# An antibody Fv against a STAS/SEC14 domain protein

Our target is a STAS/SEC14 domain-containing protein from Hymenobacteraceae: MIERDLLESQLQLTYRKDLDVLFLRWFKVPDSEGLRQGYMKALELAEEVGGSYWMFDLRSRGKVSEQDETWLLEEYFPMVEERLGQQNYFANLVMPSHYNYIEDSFGFEYLINLGKLTQLAVFTSEQEAVAWLLKSRADR

Our starting antibody Fv is: VH: EVQLVQSGAEVKKPGSSVKVSCKASGYTGTFYFIHWVRQAPGQGLEWIGEILPFNDITNYNQKFKDRATLTVDKSTSTAYMELSSLRSEDTAVYYCARNPHPIFGPNAIGIWGQGTLVTVSS VL: DIQMTQSPSSVSASVGDRVTITCKASQGVRDNLAWYQQKPGKSPKLLIYAGNNLHSGVPSRFSDSGSGTDFTLTISSLQPEDFATYFCQQSRRRPFTFGGGTKVEIK

Predicted structure:
């Protein structure tokens, strides 16, 4: 197991080798610089371990700015695809109110098709998020 | 910051088609829905549909599904709404508009173009 | 389709007045309700969305309350620039639908 505490990013990175899952857990909202550094450090760890299965615990991160969300969608996730060069699976663990916003705005039927090499899913249960990642690996 | 500029007014005959353009300037990411809404003279607002530029996913108001076509040219940051088989009751101002947040934010219609008057008369 | 019913259809008011506009949805929409301001010859302008989220640049005299099916837009102290038509709109289910509008006029 690899564990990194990124205090400036309010983020704990954990790679569990037994699951082959990279965990990103925020314990409170970071500022924009801390947010982006945390995501870049997660990509560095994913490259180091050859990871394709990611769990994002967003329950305590809070709302991010429009600029940061756009950076994630239009710059960061394409960068992940380019640098890892493989299919990636992103399980997003959110509070129920955040789940409702996503369902009401976009719907879950479009989430899996957001990236060429990226499948993305949203959960309110950590058990279900991790189960989805393990099933996705088993089905490859 | 983001501005939506639409094509100019058009006068059309019944049975023809119109294609309205909507060019975005400023920050124009592909994960924001572009909406089309119309307003007949002296009347309320009617949602025609939406398109997501990233992957061209569209949702149409069923009232328009057989006559409206929404497209985007990402290379020019320009959205298009084409309405075919025009009738006099299609006379309206047609607006393009964008969500103020990307797809993971609240769904709203926040940033509006100036509108395009389409007049259908014989 | 979810029908949105606004009342009143018009209101006459003076600068400084408190103005309330109601909006009723035919089905529950959670907090997926937006309010728009439109002046003659102009595009609609988003005021409030998803409950109490004021859109960027909207003065704090605008607020909303309610949830589910019954919503109220409040202008706490009417200003000269607030004379306009106001629309509600639901974004819970497609097609998105608008209320018929409320015209706020100078008394």
């Amino acid at each position: 197991m690899i564990e990194r505490d990124l205090l400036e990013s309010q983020l704990q990175l954990t790679y569990r080798k037994d699951l082959d899952v990279l965990f990103l857990r925020w314990f409170k909202v970071p500022d924009s610089e801390g947010l982006r550094q945390g995501y870049m450090k997660a990509l560095e760890l994913a490259e180091e371990v050859g990871g394709s299965y990611w769990m994002f615990d967003l329950r305590s991160r809070g709302k991010v700015s429009e600029q940061d969300e756009t950076w994630l969608l239009e710059e960061y996730f394409p960068m992940v695809e380019e640098r890892l060069g493989q299919q990636n699976y992103f399980a997003n663990l959110v509070m129920p109110s955040h789940y409702n916003y996503i369902e009401d705005s976009f719907g879950f039927e479009y989430l899996i098709n957001l990236g060429k090499l990226t499948q993305l899913a949203v959960f309110t249960s950590e058990q279900e998020a991790v189960a989805w990642l393990l099933k996705s690996r088993a089905d490859r | 910051e983001v501005q939506l500029v639409q094509s100019g007014a058009e006068v059309k005959k019944p049975g023809s088609s119109v294609k309205v353009s909507c060019k975005a300037s400023g920050y124009t990411g592909t994960f924001y829905f572009i909406h089309w809404v119309r307003q007949a003279p002296g009347q309320g607002l009617e949602w025609i549909g939406e398109i997501l530029p990233f992957n061209d996913i569209t949702n149409y108001n069923q009232k328009f599904k057989d006559r409206a076509t929404l497209t985007v040219d990402k290379s020019t940051s320009t959205a298009y709404m084409e309405l075919s088989s025009l009738r006099s009751e299609d006379t309206a101002v047609y607006y393009c508009a964008r969500n103020p947040h990307p797809i993971f934010g609240p769904n709203a219609i926040g940033i509006w173009g100036q509108g395009t008057l389409v007049t259908v008369s014989s | 389709d979810i029908q949105m019913t606004q009342s009143p259809s018009s209101v006459s008011a003076s600068v400084g007045d408190r103005v309330t506009i109601t909006c009723k949805a035919s089905q529950g929409v959670r907090d997926n309700l937006a309010w728009y301001q439109q002046k003659p010859g102009k595009s609609p302008k988003l005021l409030i969305y998803a409950g109490n989220n004021l859109h960027s640049g909207v003065p704090s005299r605008f607020s909303d309350s309610g949830s589910g099916t019954d919503f109220t837009l409040t202008i706490s102290s009417l200003q000269p620039e607030d004379f306009a038509t106001y629309f509600c709109q639901q974004s819970r289910r497609r097609p998105f639908t608008f209320g018929g509008g409320t015209k706020v006029e100078i008394k």

The site has an acidic helix bearing E66, E69, E74 and E75, a helical stretch around Y101, D104 and S105, and hydrophobic side chains including L73, F106, L111 and L114. Every structure and outcome here is a computed prediction, untested by experiment.

Binder residues carry HC or LC, for heavy or light chain, and unprefixed residues are the target's. Numbering runs sequentially along each chain. We compare each mutant with the parent sequence, the best design so far, and keep its swaps only if it improves.

## The heavy-chain loops and the acidic helix

We begin with HC Y27→S + HC F104→N + LC R94→L. The starting design has no reliable placement on the target, so its contacts are unknown. The mutant is inferior by the score. It cannot be placed either, which leaves the result unexplained.

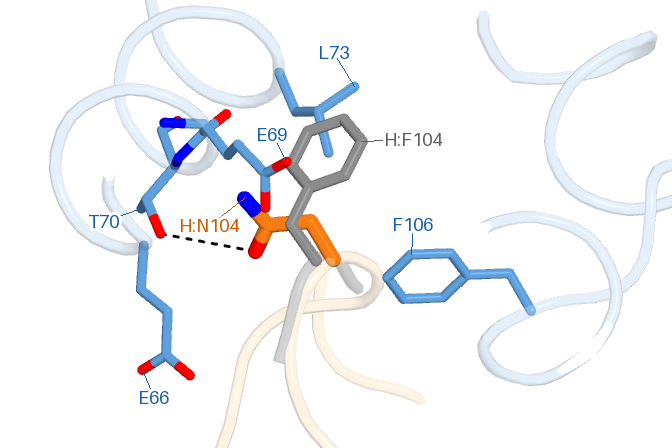
HC F104→N near E66, E69, L73 and F106, with the old binder overlaid on the new pose (old side chain gray, new orange, target blue). Each close-up shows one of several predicted models, with close polar atoms joined by dashes; the text goes by what most predictions agree on, which may be fewer bonds.

Next is HC H101→R in CDR-H3, again with no known contacts to start from. The modelled interaction gets much stronger, and this becomes the parent sequence. In a now credible pose, the arginine forms a salt bridge with E69, lies against E66 and hydrogen-bonds to the V64 backbone. A long, positive side chain probably suits this acidic patch better than a mostly neutral histidine.

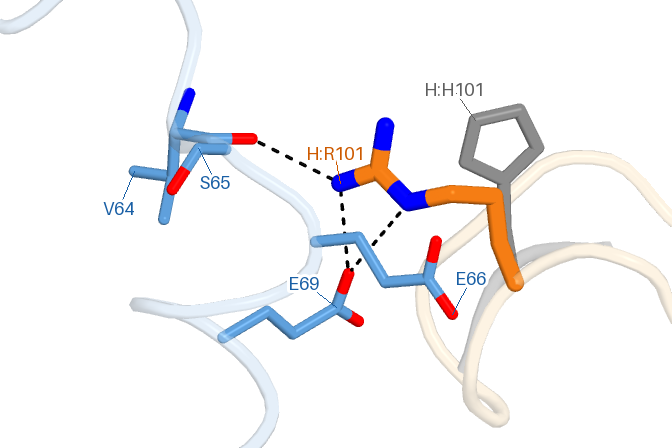
HC H101→R with V64, S65, E66 and E69.

HC Y27→F + HC R98→H replaces a tyrosine resting on T70 and an arginine paired with E66. This is predicted to destabilize the complex greatly. No dependable pose remains. Losing the salt bridge is a plausible cause, although the swaps are not tested separately.

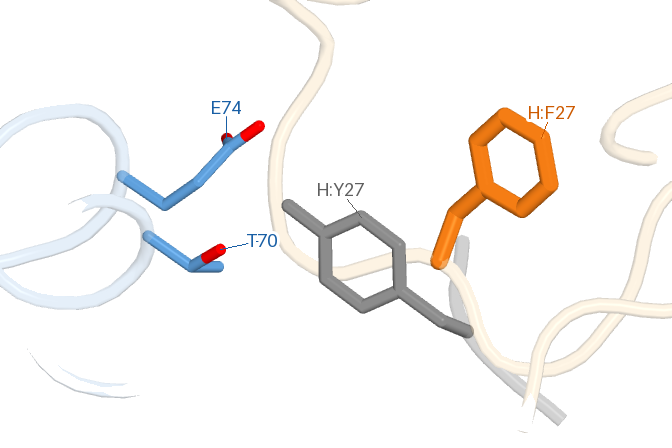
HC Y27→F near T70 and E74, with the mutant overlaid on the earlier pose.

Now take HC F54→Y + HC R101→G + HC F104→Y. HC F54 touches L114, HC R101 engages V64, E66 and E69, and HC F104 meets L73 while its backbone bonds to E69. The combination is computed to be highly unfavorable. Placement becomes uncertain, perhaps because of the lost charge, the new hydroxyls near leucines, or both.

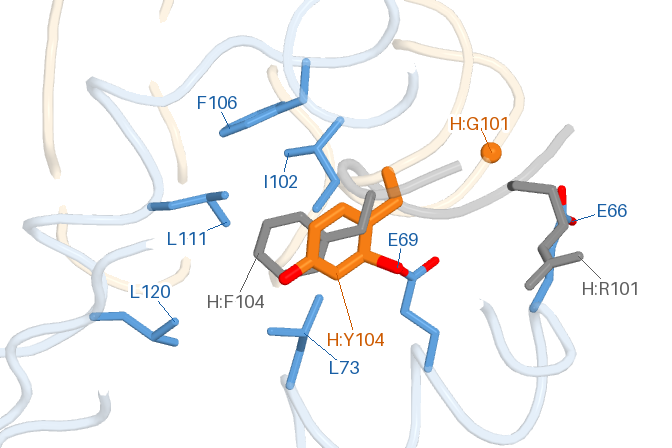
HC F104→Y and HC R101→G amid E66, E69, L73, F106 and L111.

## Around S105, F106 and Y110

In HC I109→L + LC S91→A, the isoleucine has no lasting target contact and the serine only grazes D104. The mutant is superior by the score, so we carry both swaps forward. Neither new residue gains a contact, but LC R94 now hydrogen-bonds to the S105 backbone. The benefit may come indirectly, from how the loops settle.

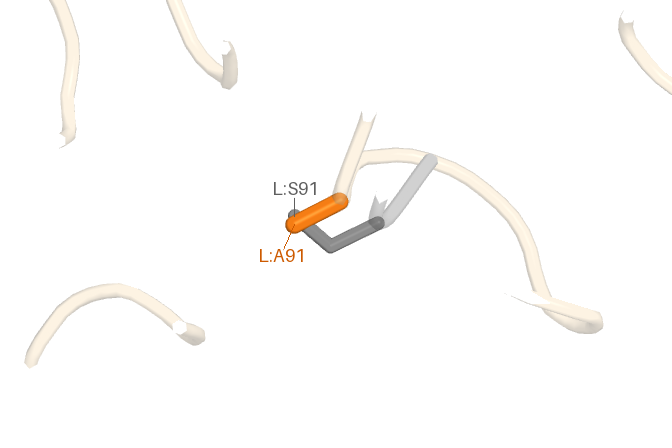
LC S91→A, with no target residue near enough to draw.

HC I57→F enlarges a CDR-H2 residue that leans on Y110. The modelled interaction gets weaker. The ring still meets Y110, but HC F104 loses its backbone bond to E69 and its contact with L114. Extra bulk here may nudge CDR-H3 out of position.

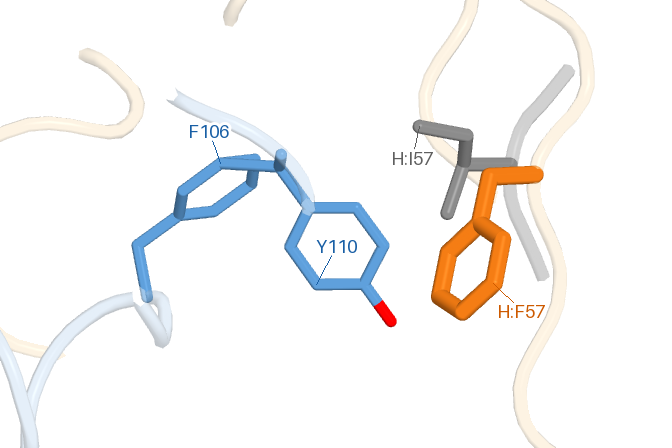
HC I57→F beside F106 and Y110.

What about HC P106→I, where the proline sits against Y101? It is predicted to destabilize the complex. Isoleucine keeps that contact and adds a backbone bond to S105, yet HC F104 lets go of E69. Proline's rigid ring probably helps shape the loop.

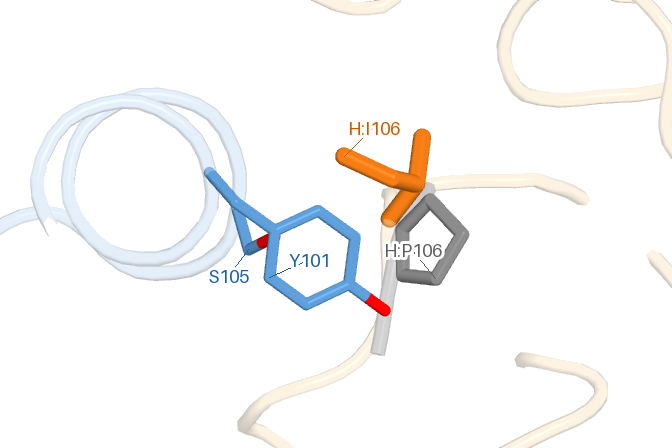
HC P106→I beside Y101 and S105.

HC P102→D + HC F104→I + HC N107→R also falls within CDR-H3. The proline touches E69 and L73, the phenylalanine reaches those plus L111 and L114, and the asparagine bonds to the S105 backbone. By the score, this mutant is far inferior. The pose shifts: the aspartate only brushes E66, the isoleucine meets F106, and the arginine bonds to the E103 and F106 backbones. The altered loop seemingly no longer fits its old seat, though no single swap can be blamed.

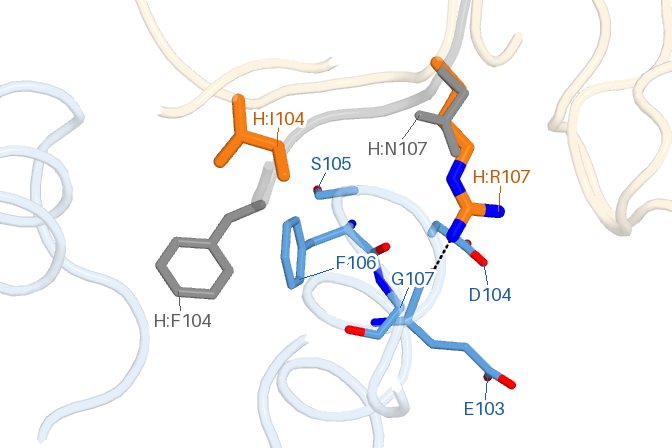
HC F104→I and HC N107→R near E103, D104, S105 and F106, with the old binder overlaid on the new pose.

## CDR-L1 and the heavy-chain loops

LC N32→E replaces an asparagine that hydrogen-bonds to D104. The modelled interaction is essentially unchanged, and the parent sequence stays. Glutamate touches Y101 but brings its negative charge close to D104. HC F104 loses E69 and L114 while gaining I102, and HC I57 gains F106, so gains and losses may cancel.

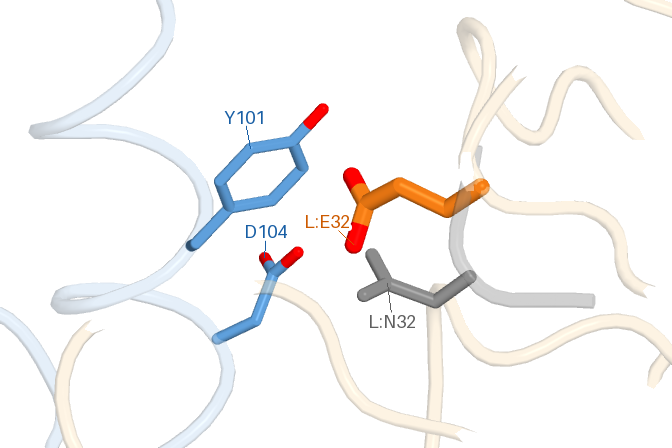
LC N32→E with Y101 and D104.

HC R101→P + HC F104→Y changes the arginine paired with E69 and the ring lying among L73, L111 and L114. The pair is computed to be very unfavorable. With no trustworthy pose, we can only suspect that proline distorts the loop and removes a useful charge, or that the hydroxyl fits poorly among leucines.

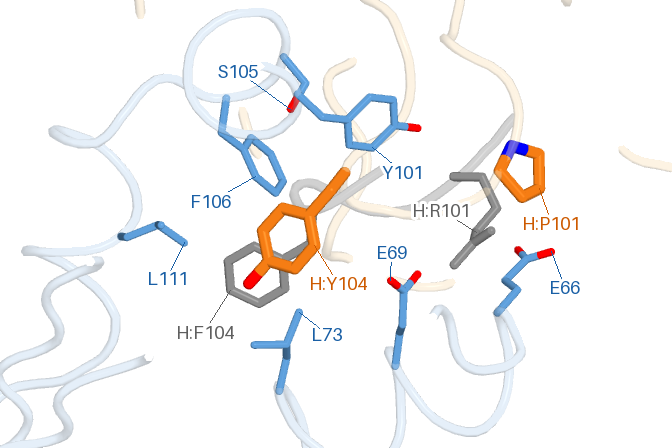
HC F104→Y and HC R101→P amid E66, E69, L73, Y101 and L111.

With HC I103→Y + LC R30→Y, we replace an isoleucine nestled against L73, F106 and L114, and an arginine that touches N100 and pairs with D104. The modelled interaction gets far weaker. The binder has no clear placement, which could reflect crowding in the hydrophobic patch, the missing salt bridge, or both.

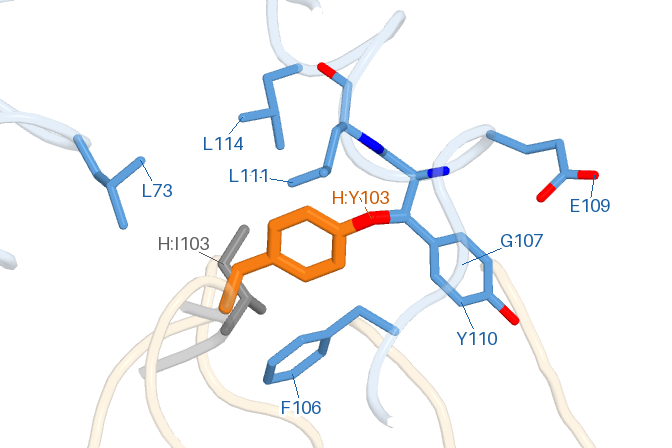
HC I103→Y among L73, F106, Y110, L111 and L114.

Consider HC Y27→R + HC P100→K + LC N32→R. The tyrosine now only skims E74, the proline skims E66, and the asparagine bonds to D104. Together the swaps are predicted to stabilize the complex greatly, and all enter the parent sequence. HC R27 forms a salt bridge with E75, LC R32 hydrogen-bonds to S105 and the Y101 and D104 backbones, and HC K100 scarcely reaches E66. Positive charge likely complements this acidic surface, but we cannot divide the credit.

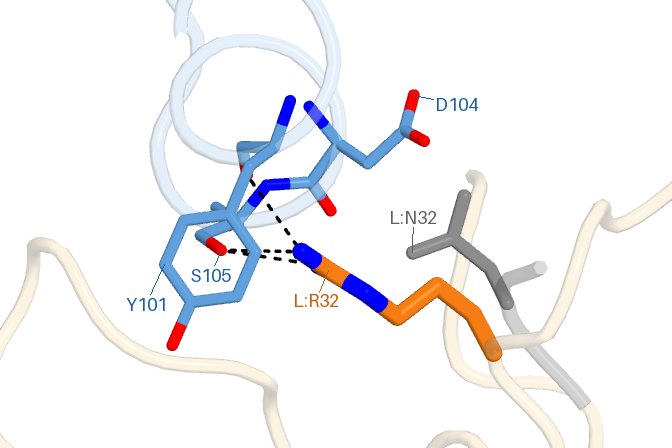
LC N32→R with Y101, D104 and S105.

## CDR-H3 and E69

HC F104→E + HC G105→V alters the loop's tip. The phenylalanine contacts E69, L73, I102 and L111, and both residues bond to S105 through their backbones. The result is markedly inferior by the score. Glutamate lies against K63 and the like-charged E69, valine hardly reaches S105, and LC R32 loses its hydrogen bonds. Repulsion, lost hydrophobic packing and a less flexible turn may all contribute.

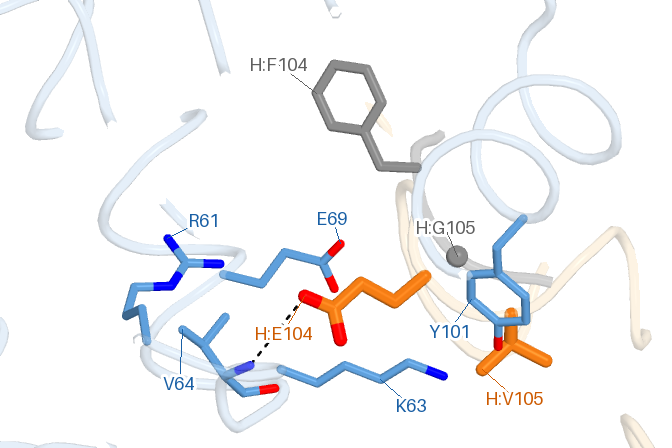
HC F104→E and HC G105→V near K63, E69 and Y101, with the old binder overlaid on the new pose.

HC R101→V + HC F104→R removes E69's salt-bridge partner and the ring touching L73, I102 and L111. This is computed to be strongly unfavorable. Valine rests on E66, while the new arginine pairs with E69 and keeps L111, but misses L73 and I102. A salt bridge from here apparently cannot make up for what the two swaps remove.

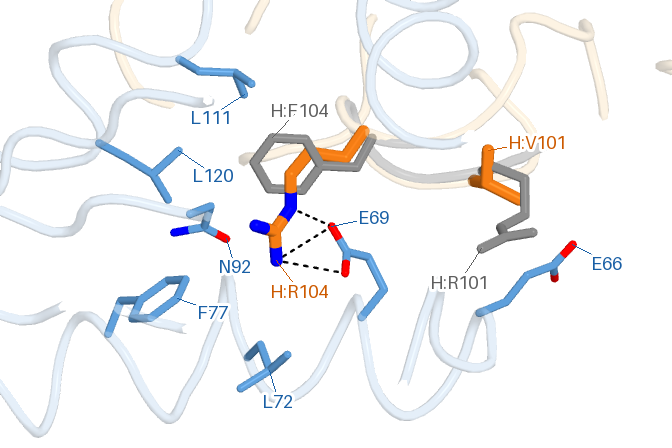
HC F104→R and HC R101→V amid E66, E69, L72, F77 and L111.

Now we try HC R101→G alone, removing the side chain that lies along E66 and pairs with E69. By the score it is about level, so we keep the arginine. Glycine makes little contact, but HC K100 forms a salt bridge with E66 and HC P102 gains L73. The neighboring lysine, absent from earlier parent sequences, may cover for the lost charge.

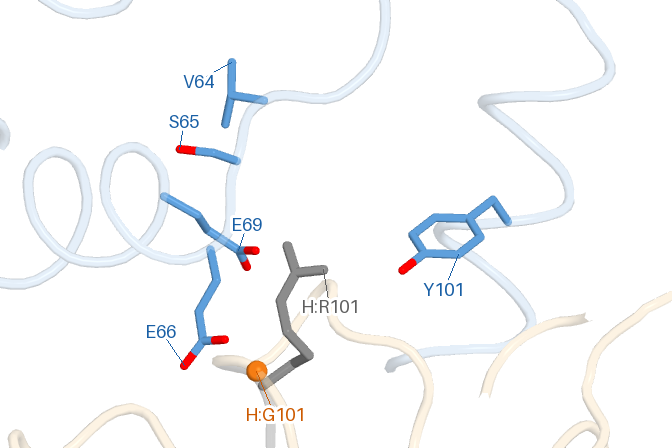
HC R101→G with V64, S65, E66, E69 and Y101.

HC R101→M + HC F104→H + LC R30→H replaces the arginines paired with E69 and D104, along with the ring against L73, I102 and L111. The modelled interaction gets much weaker. Methionine touches E66, HC H104 hydrogen-bonds to E69 and keeps L111, and LC H30 hydrogen-bonds to D104. These bonds are probably poor substitutes for salt bridges and broader hydrophobic packing.

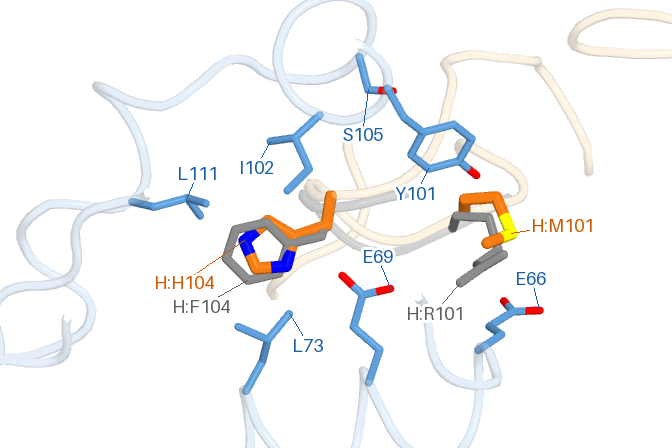
HC F104→H and HC R101→M amid E66, E69, L73, I102 and L111.

## CDR-H1 and E74

HC G29→F puts a ring where glycine just brushes E74. The swap is predicted to destabilize the complex severely. Phenylalanine makes no better contact, and HC T30 and HC F31 lose their hydrogen bonds to E74. Glycine likely permits the backbone shape those neighbors need.

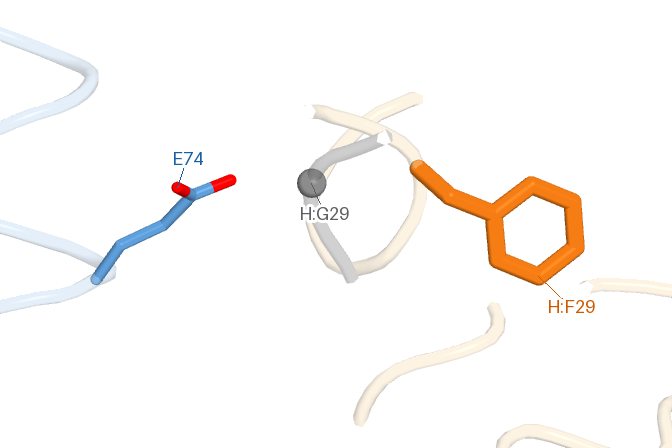
HC G29→F beside E74.

## The whole interface

The best design carries HC Y27→R + HC P100→K + HC H101→R + HC I109→L + LC N32→R + LC S91→A. It is far superior to the start by the score, and its interface is confidently predicted.

Its sequence is: VH: EVQLVQSGAEVKKPGSSVKVSCKASGRTGTFYFIHWVRQAPGQGLEWIGEILPFNDITNYNQKFKDRATLTVDKSTSTAYMELSSLRSEDTAVYYCARNKRPIFGPNALGIWGQGTLVTVSS VL: DIQMTQSPSSVSASVGDRVTITCKASQGVRDRLAWYQQKPGKSPKLLIYAGNNLHSGVPSRFSDSGSGTDFTLTISSLQPEDFATYFCQQARRRPFTFGGGTKVEIK

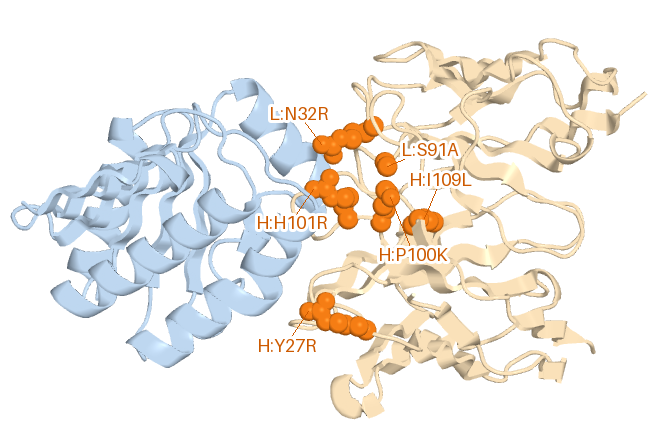
The final complex, with the target pale blue, the binder pale orange and side chains that differ from the start as orange spheres.

So what does this target want? The predictions favor positive side chains around a hydrophobic center. HC R27 meets E75, while LC R30, LC R32, LC R92 and LC R93 gather around D104. Near E66 and E69, HC R101 supplies the charge, although it appears dispensable in the design carrying HC K100.

In the center, they favor nonpolar residues: HC I103 against L73 and F106, and HC F104 against L73, I102 and L111, flanked by HC F31 and HC F54 on L114. Every mutant replacing HC F104 fares worse, though always alongside other swaps.

Loop shape seems to matter too. The predictions favor keeping HC G29, beside the hydrogen bonds to E74, and HC P106 against Y101. They argue against an aromatic ring in place of HC I57, and against combinations that make the CDR-H3 tip polar or remove HC R98 or LC R30.